A binder for this site on a cold-shock protein from unclassified Acidobacteriota faced an awkward chemical problem. The surface was built largely from β-strands and offered few greasy side chains. Much of it consisted of small or polar residues and exposed backbone, whose hydrogen bonds to water must be replaced when a partner covers them.

The target sequence: MNATIQQMHRDRGTGSLIGEDGKTYTFRRNAVRDGWFHDLSEGATVTFDAAEPHEKLEAVRVRLVRP

The starting binder, a nanobody (VHH): QVQLQESGGGLVQAGGSLRLSCKASGIILSNYWNTWYRQAPGKERELVALIRTDGRIITVDSVKGRFTISRDNVQNTVYLEMNNLKPEDTAVYYCNANDLRRGVPYWGQGTQVTVSS

Predicted complex (target, then binder):
């Protein structure tokens, strides 16, 4: 699913994103793939998968969409 | 060239109101998610409100009921109507346009909003 970065909590190694489904998901540094957590910024486009169980609204396999 | 230009910021007393505008050229805003972000001194930038290409709106809880985002497709402009302003709303407000596909979001330069007690 595609998403935009809502906020980065760089001091805690976490972030939040709003998916194309309109829901807010959280992710941790270790969920980032094919790049580095510190390369992500607010307003950037990422892809992600919703972790099971889906009601926890956790994102995994977070990837920056590059030009 | 794509340009986003914010305006409408300023100094206001707590409880007051402001309307921010983001006028775009070089893109059609309704083809993008249009988002307002803000950044207070010493804090990370945070999303405040967005309007999707389908017109659906997402507003963060801290400003729900006080801030309203809208888009005028004729003027190619996105607005943020801010009511019942609080000192914690003091920040630089940024307009962002992102199609969620090419990974190249557009940003405005920002407009300062200062809310005094």

Residues are numbered sequentially along each chain, not by an antibody scheme. All structures and binding effects here were computed, and none has been tested experimentally.

At the start, the binder's framework residues Y37 and L47 hydrogen-bonded to the target backbone at I5, G43 and Q6, while its E44 formed a salt bridge with target R10. CDR1 and CDR2 covered the target around I18 and E20, and CDR3 lay over N2, T45 and P67. Each trial was compared with the parent, the best design up to that point.

## Trial 1: N98Y

In CDR3, the binder's N98 hydrogen-bonded to target T45 and the backbone of G43. Here N98Y sharply lowered predicted binding. No reliable binding pose emerged, perhaps because a large ring could not fit where a small amide had been.

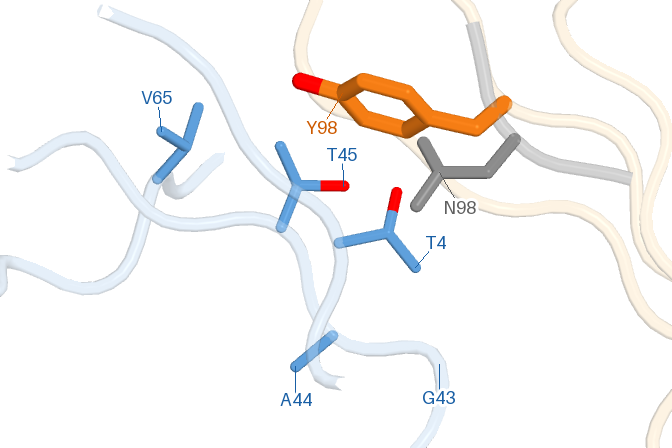
N98Y near target T4, G43, A44 and T45, with the old side chain in gray, the new one in orange and target residues in blue. Each close-up shows one of several predicted models, with close polar atoms joined by dashes; some don't hold up in repeat predictions, and the text doesn't count them.

## Trial 2: N98S

N98S put a smaller polar side chain against the same target residues, G43 and T45. Given this mutation, the binder was expected to bind far worse. Serine kept the bond to T45 but lost the one to G43, and binder W33 slipped off target I18. A hydroxyl was apparently a poor substitute for the longer amide.

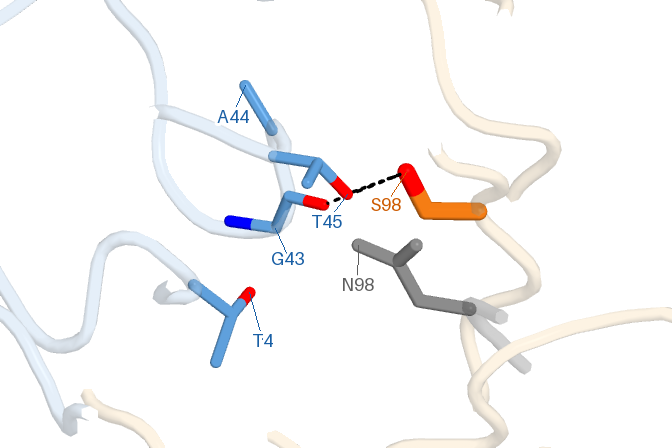
N98S beside target T4, G43, A44 and T45.

## Trial 3: P105S

The binder's P105, in CDR3, only grazed target G43. The P105S variant's predicted affinity was higher than the parent's, and it became the new parent. Serine hydrogen-bonded to the G43 backbone, probably helping because proline has no donor to offer. Elsewhere, binder E44 gained a bond to the backbone of target R10, and binder N98 gained one to target T4.

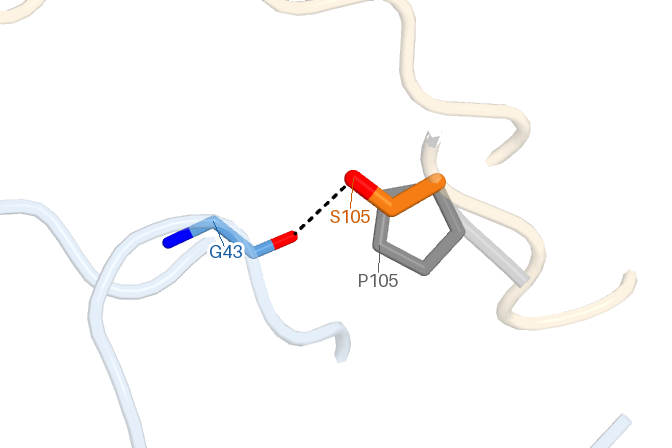
P105S beside target G43.

## Trial 4: D99L+G103L

Both CDR3 residues lay at the fringe, with binder D99 brushing target T45 and binder G103 brushing T45, V65 and P67. The D99L+G103L variant showed greatly reduced binding in the model. It had no trustworthy pose. The leucines may have crowded or reshaped the loop, but their effects could not be separated.

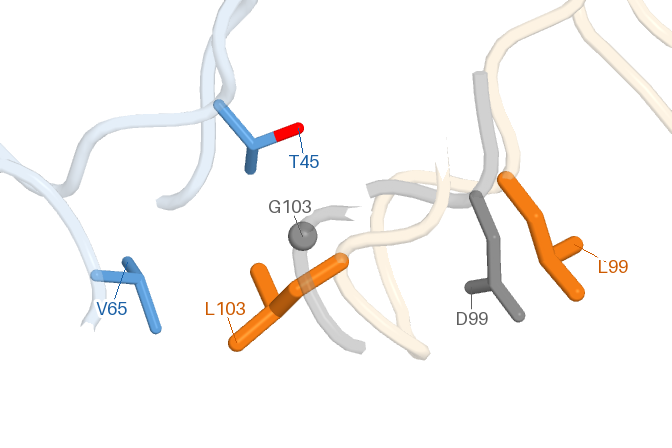
D99L+G103L near target T45 and V65.

## Trial 5: W33I+N98Y

The binder's W33, in CDR1, rested on target T4, I18 and E20, while its N98 bonded to T4, T45 and G43. Here W33I+N98Y cut predicted binding severely. The model could not place the binder with confidence. Since N98Y alone had done the same, this said little about W33I.

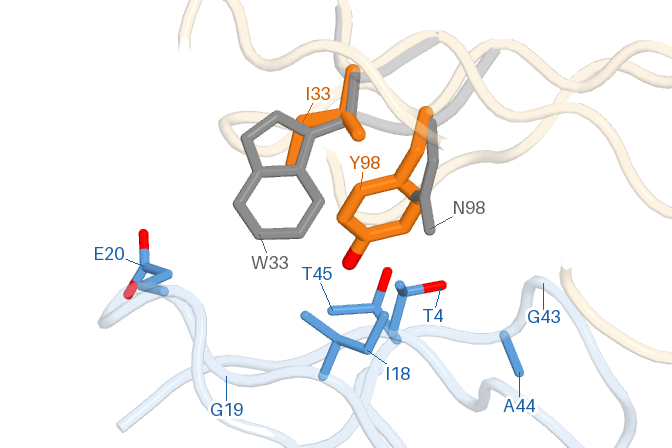
W33I+N98Y, laid onto the parent's pose, near target T4, I18, E20, G43 and T45.

## Trial 6: L100H

The binder's L100, in CDR3, lay against target N2, A3 and T45 and hydrogen-bonded to N2 through its backbone. With L100H, the binder was predicted to bind much more weakly. Histidine barely reached the target, the backbone bond vanished, and binder L50 lost contact with target I18. A flat, polar ring seemed ill suited to a spot that an aliphatic side chain had filled.

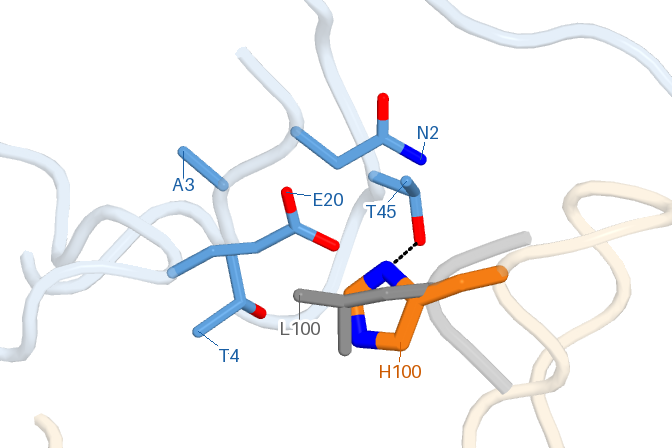
L100H among target N2, A3, T4, E20 and T45.

## Trial 7: V104A

The binder's V104, in CDR3, leaned on target P67. The V104A variant's computed affinity was about the same as that of the parent, which was retained. Alanine scarcely touched P67, suggesting that this hydrophobic contact contributed little.

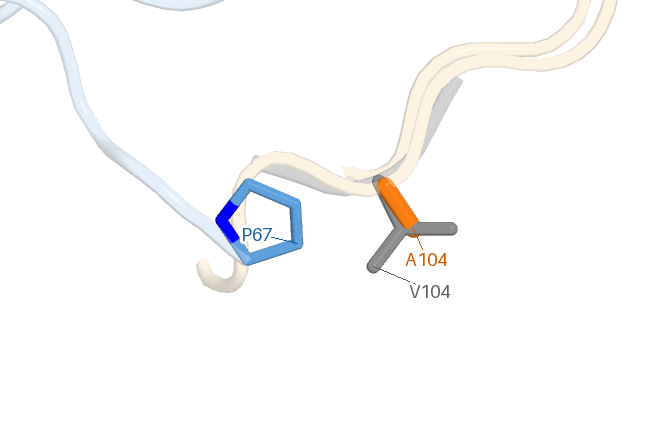
V104A beside target P67.

## Trial 8: L100Y+R102L

Binder L100 sat on target N2, A3 and T45, whereas binder R102 only skimmed V65, R66 and P67. The L100Y+R102L variant showed far weaker predicted binding. Tyrosine lay against N2, E20 and T45 but lacked the backbone bond, and L102 remained peripheral. Binder E44 also lost contacts with target M8 and R10. The result echoed L100H and hinted that rings fit poorly, although R102L may have contributed.

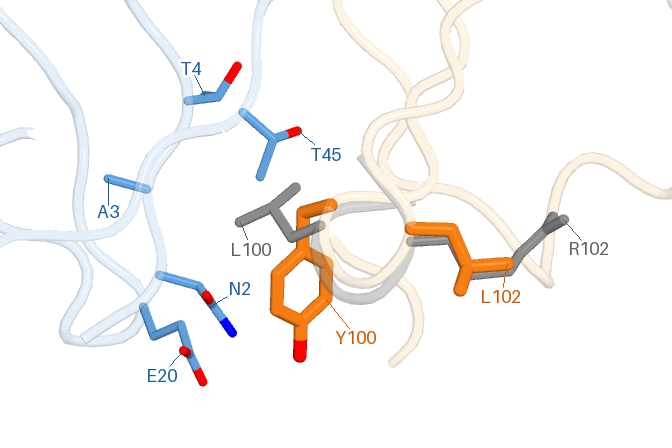
L100Y+R102L with target N2, A3, T4, E20 and T45.

## Trial 9: D99N+V104N

Binder D99 brushed target T45, and binder V104 rested on P67. Here D99N+V104N raised predicted binding, and both mutations were carried forward. Each asparagine made only glancing contact, so the contacts did not explain the gain. Removing a negative charge may have helped, but neither mutation was tested alone.

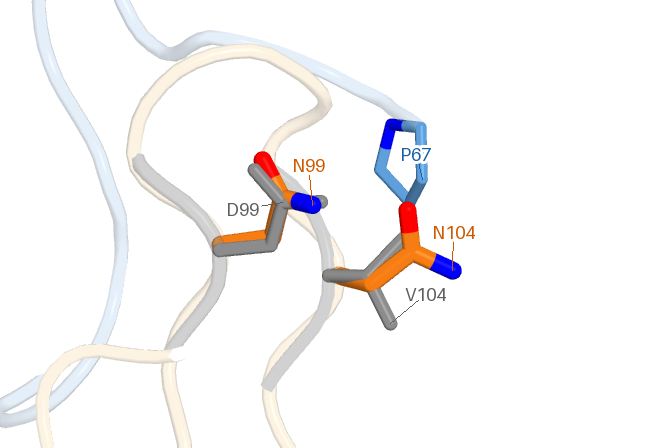
D99N+V104N, with target P67 drawn.

## Trial 10: R52S+S105V

In CDR2, binder R52 hydrogen-bonded to the backbone of target E20, as binder S105 did to that of G43. Given R52S+S105V, the binder was expected to bind less well. S52 made no lasting contact, and V105 only grazed G43, A44 and T45. Binder R56 took over the bond to E20, so losing the serine hydroxyl at 105 was a plausible, though unproven, cause.

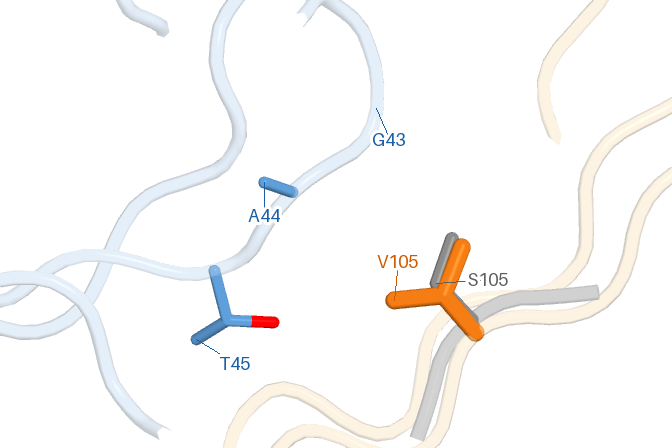
S105V beside target G43, A44 and T45.

## Trial 11: N96T

The binder's N96, at the base of CDR3, barely met target G43. The N96T variant's modeled affinity fell far below the parent's. Threonine made no stable contact, binder Y37 came away from target Q6, and binder E44 lost contacts with M8 and R10. These distant losses suggested that N96 helped position the binding surface despite touching so little.

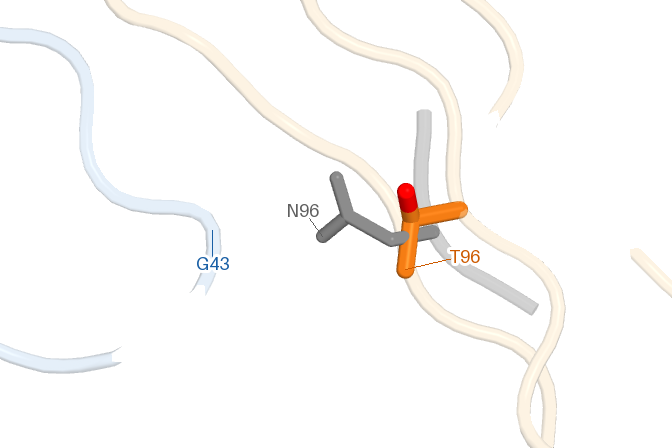
N96T near target G43.

## Trial 12: I58N

In CDR2, binder I58 lay against target I18 and G22. The I58N variant showed essentially unchanged predicted binding and was not adopted. Asparagine still contacted I18 and added a hydrogen bond to the G22 backbone, which perhaps offset the loss of hydrophobic surface.

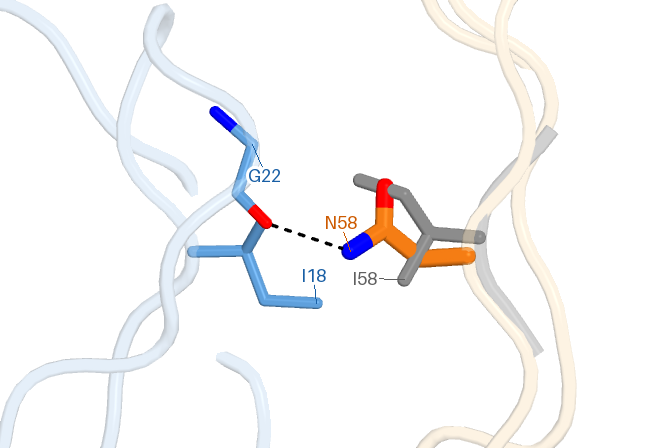
I58N beside target I18 and G22.

## Trial 13: L100I

Binder L100 covered target N2, A3 and T45, with its backbone bonded to N2. Here L100I strengthened predicted binding and gave a new parent. Isoleucine kept the backbone bond and nestled against A3, T4 and T45. Binder N99 gained a backbone hydrogen bond to T45, although N98 lost its bond to T4. The β-branched side chain may have favored an extended backbone that matched the target's strands.

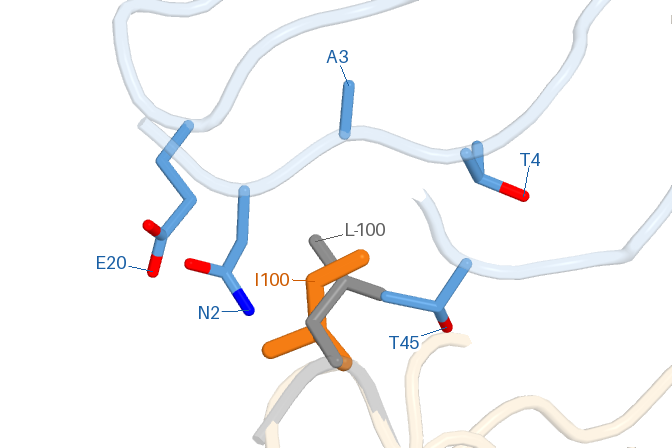
L100I among target N2, A3, T4, E20 and T45.

## Trial 14: I100P+S105Y

Binder I100 packed against target A3, T4 and T45, and binder S105 bonded to the G43 backbone. With I100P+S105Y, the binder was predicted to bind far worse. Proline kept the backbone bond to N2 but lost the packing, while tyrosine lay on G43 and A44 without a hydrogen bond. Binder R101 also lost its bond to target N2 and its salt bridge with E20. Either mutation could have been responsible.

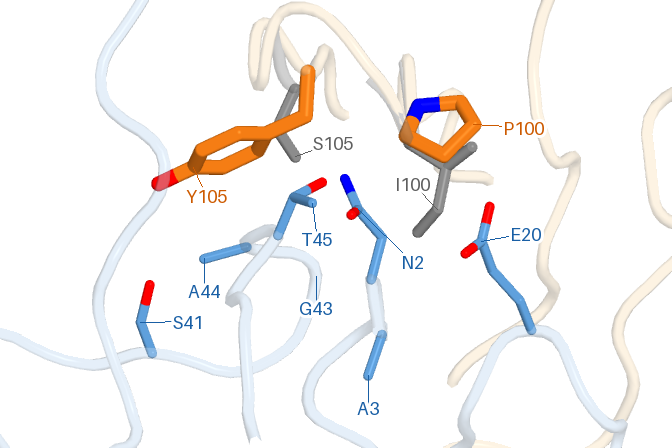
I100P+S105Y near target N2, A3, E20, G43, A44 and T45.

## Trial 15: N96Q+N104M

Binder N96 and N104 lightly touched target G43 and P67, respectively. The N96Q+N104M variant's predicted affinity was lower than the parent's. Glutamine bonded to the G43 backbone and methionine packed against P67, but the binder lost its Y37 contact with Q6, its E44 bond to the R10 backbone and its N99 bond to T45. As with N96T, local change may have unsettled the wider interface, though N104M could share the blame.

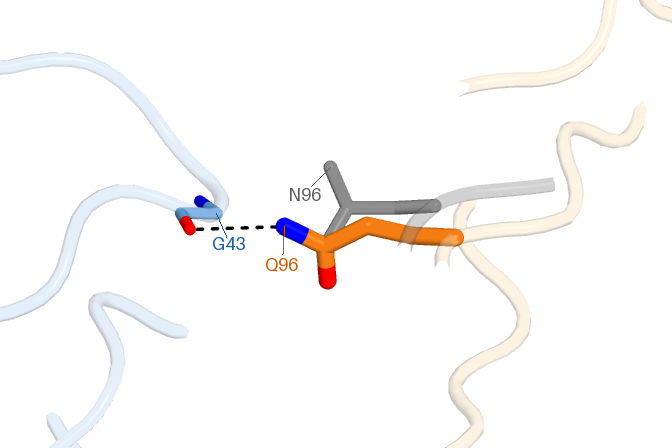
N96Q beside target G43.

## Trial 16: I58Y+N98Y

Binder I58 rested on target I18 and G22, and binder N98 bonded to T45. The I58Y+N98Y variant showed a steep drop in computed binding. No credible pose was found, as with every variant carrying N98Y, so the effect of I58Y remained unknown.

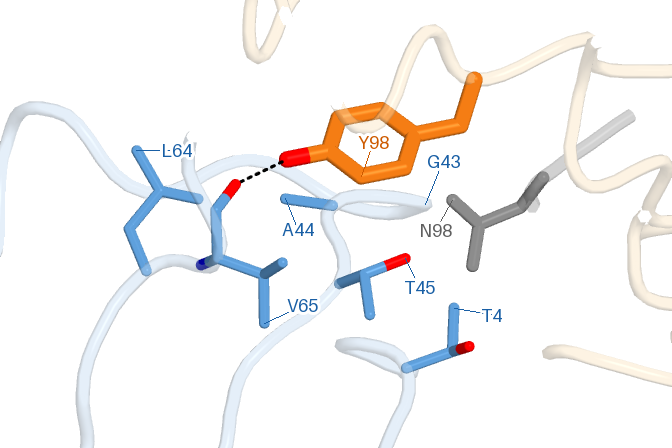
N98Y near target T4, G43, A44, T45, L64 and V65.

## What this target wants

The best design combined D99N+L100I+V104N+P105S, all in CDR3. It had a confidently modeled interface and was predicted to bind far better than the starting nanobody.

Its sequence: QVQLQESGGGLVQAGGSLRLSCKASGIILSNYWNTWYRQAPGKERELVALIRTDGRIITVDSVKGRFTISRDNVQNTVYLEMNNLKPEDTAVYYCNANNIRRGNSYWGQGTQVTVSS

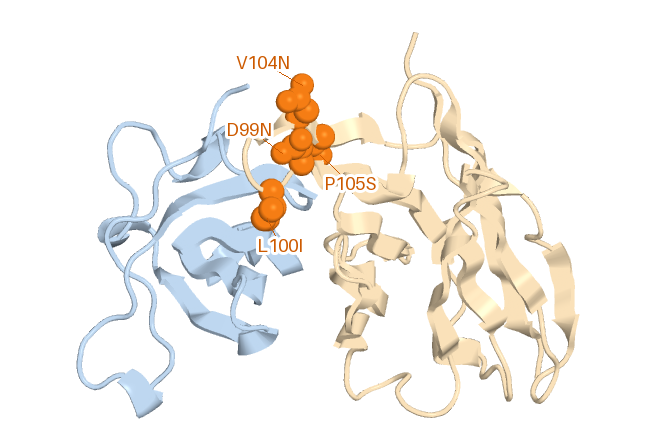
The final complex, with the target in pale blue, the binder in pale orange and the mutated side chains as orange spheres.

The predictions favored compact side chains in CDR3: asparagine at 96 and 98, isoleucine at 100 against target A3, T4 and T45, and serine at 105 to bond with the G43 backbone. Asparagines at 99 and 104 were favored as a pair, and binder R101 reached target N2 and E20. Binder Y37, E44, L47 and W107 supplied framework contacts but were never varied, while W33 and R52 met the target around E20. Positions 58 and 104 each tolerated a smaller residue.

The models argued against tyrosine or serine at 98, rings at 100, changes at 96, and paired leucines at 99 and 103. They also showed that a new local contact was not enough, since predicted binding could still fall when contacts elsewhere gave way.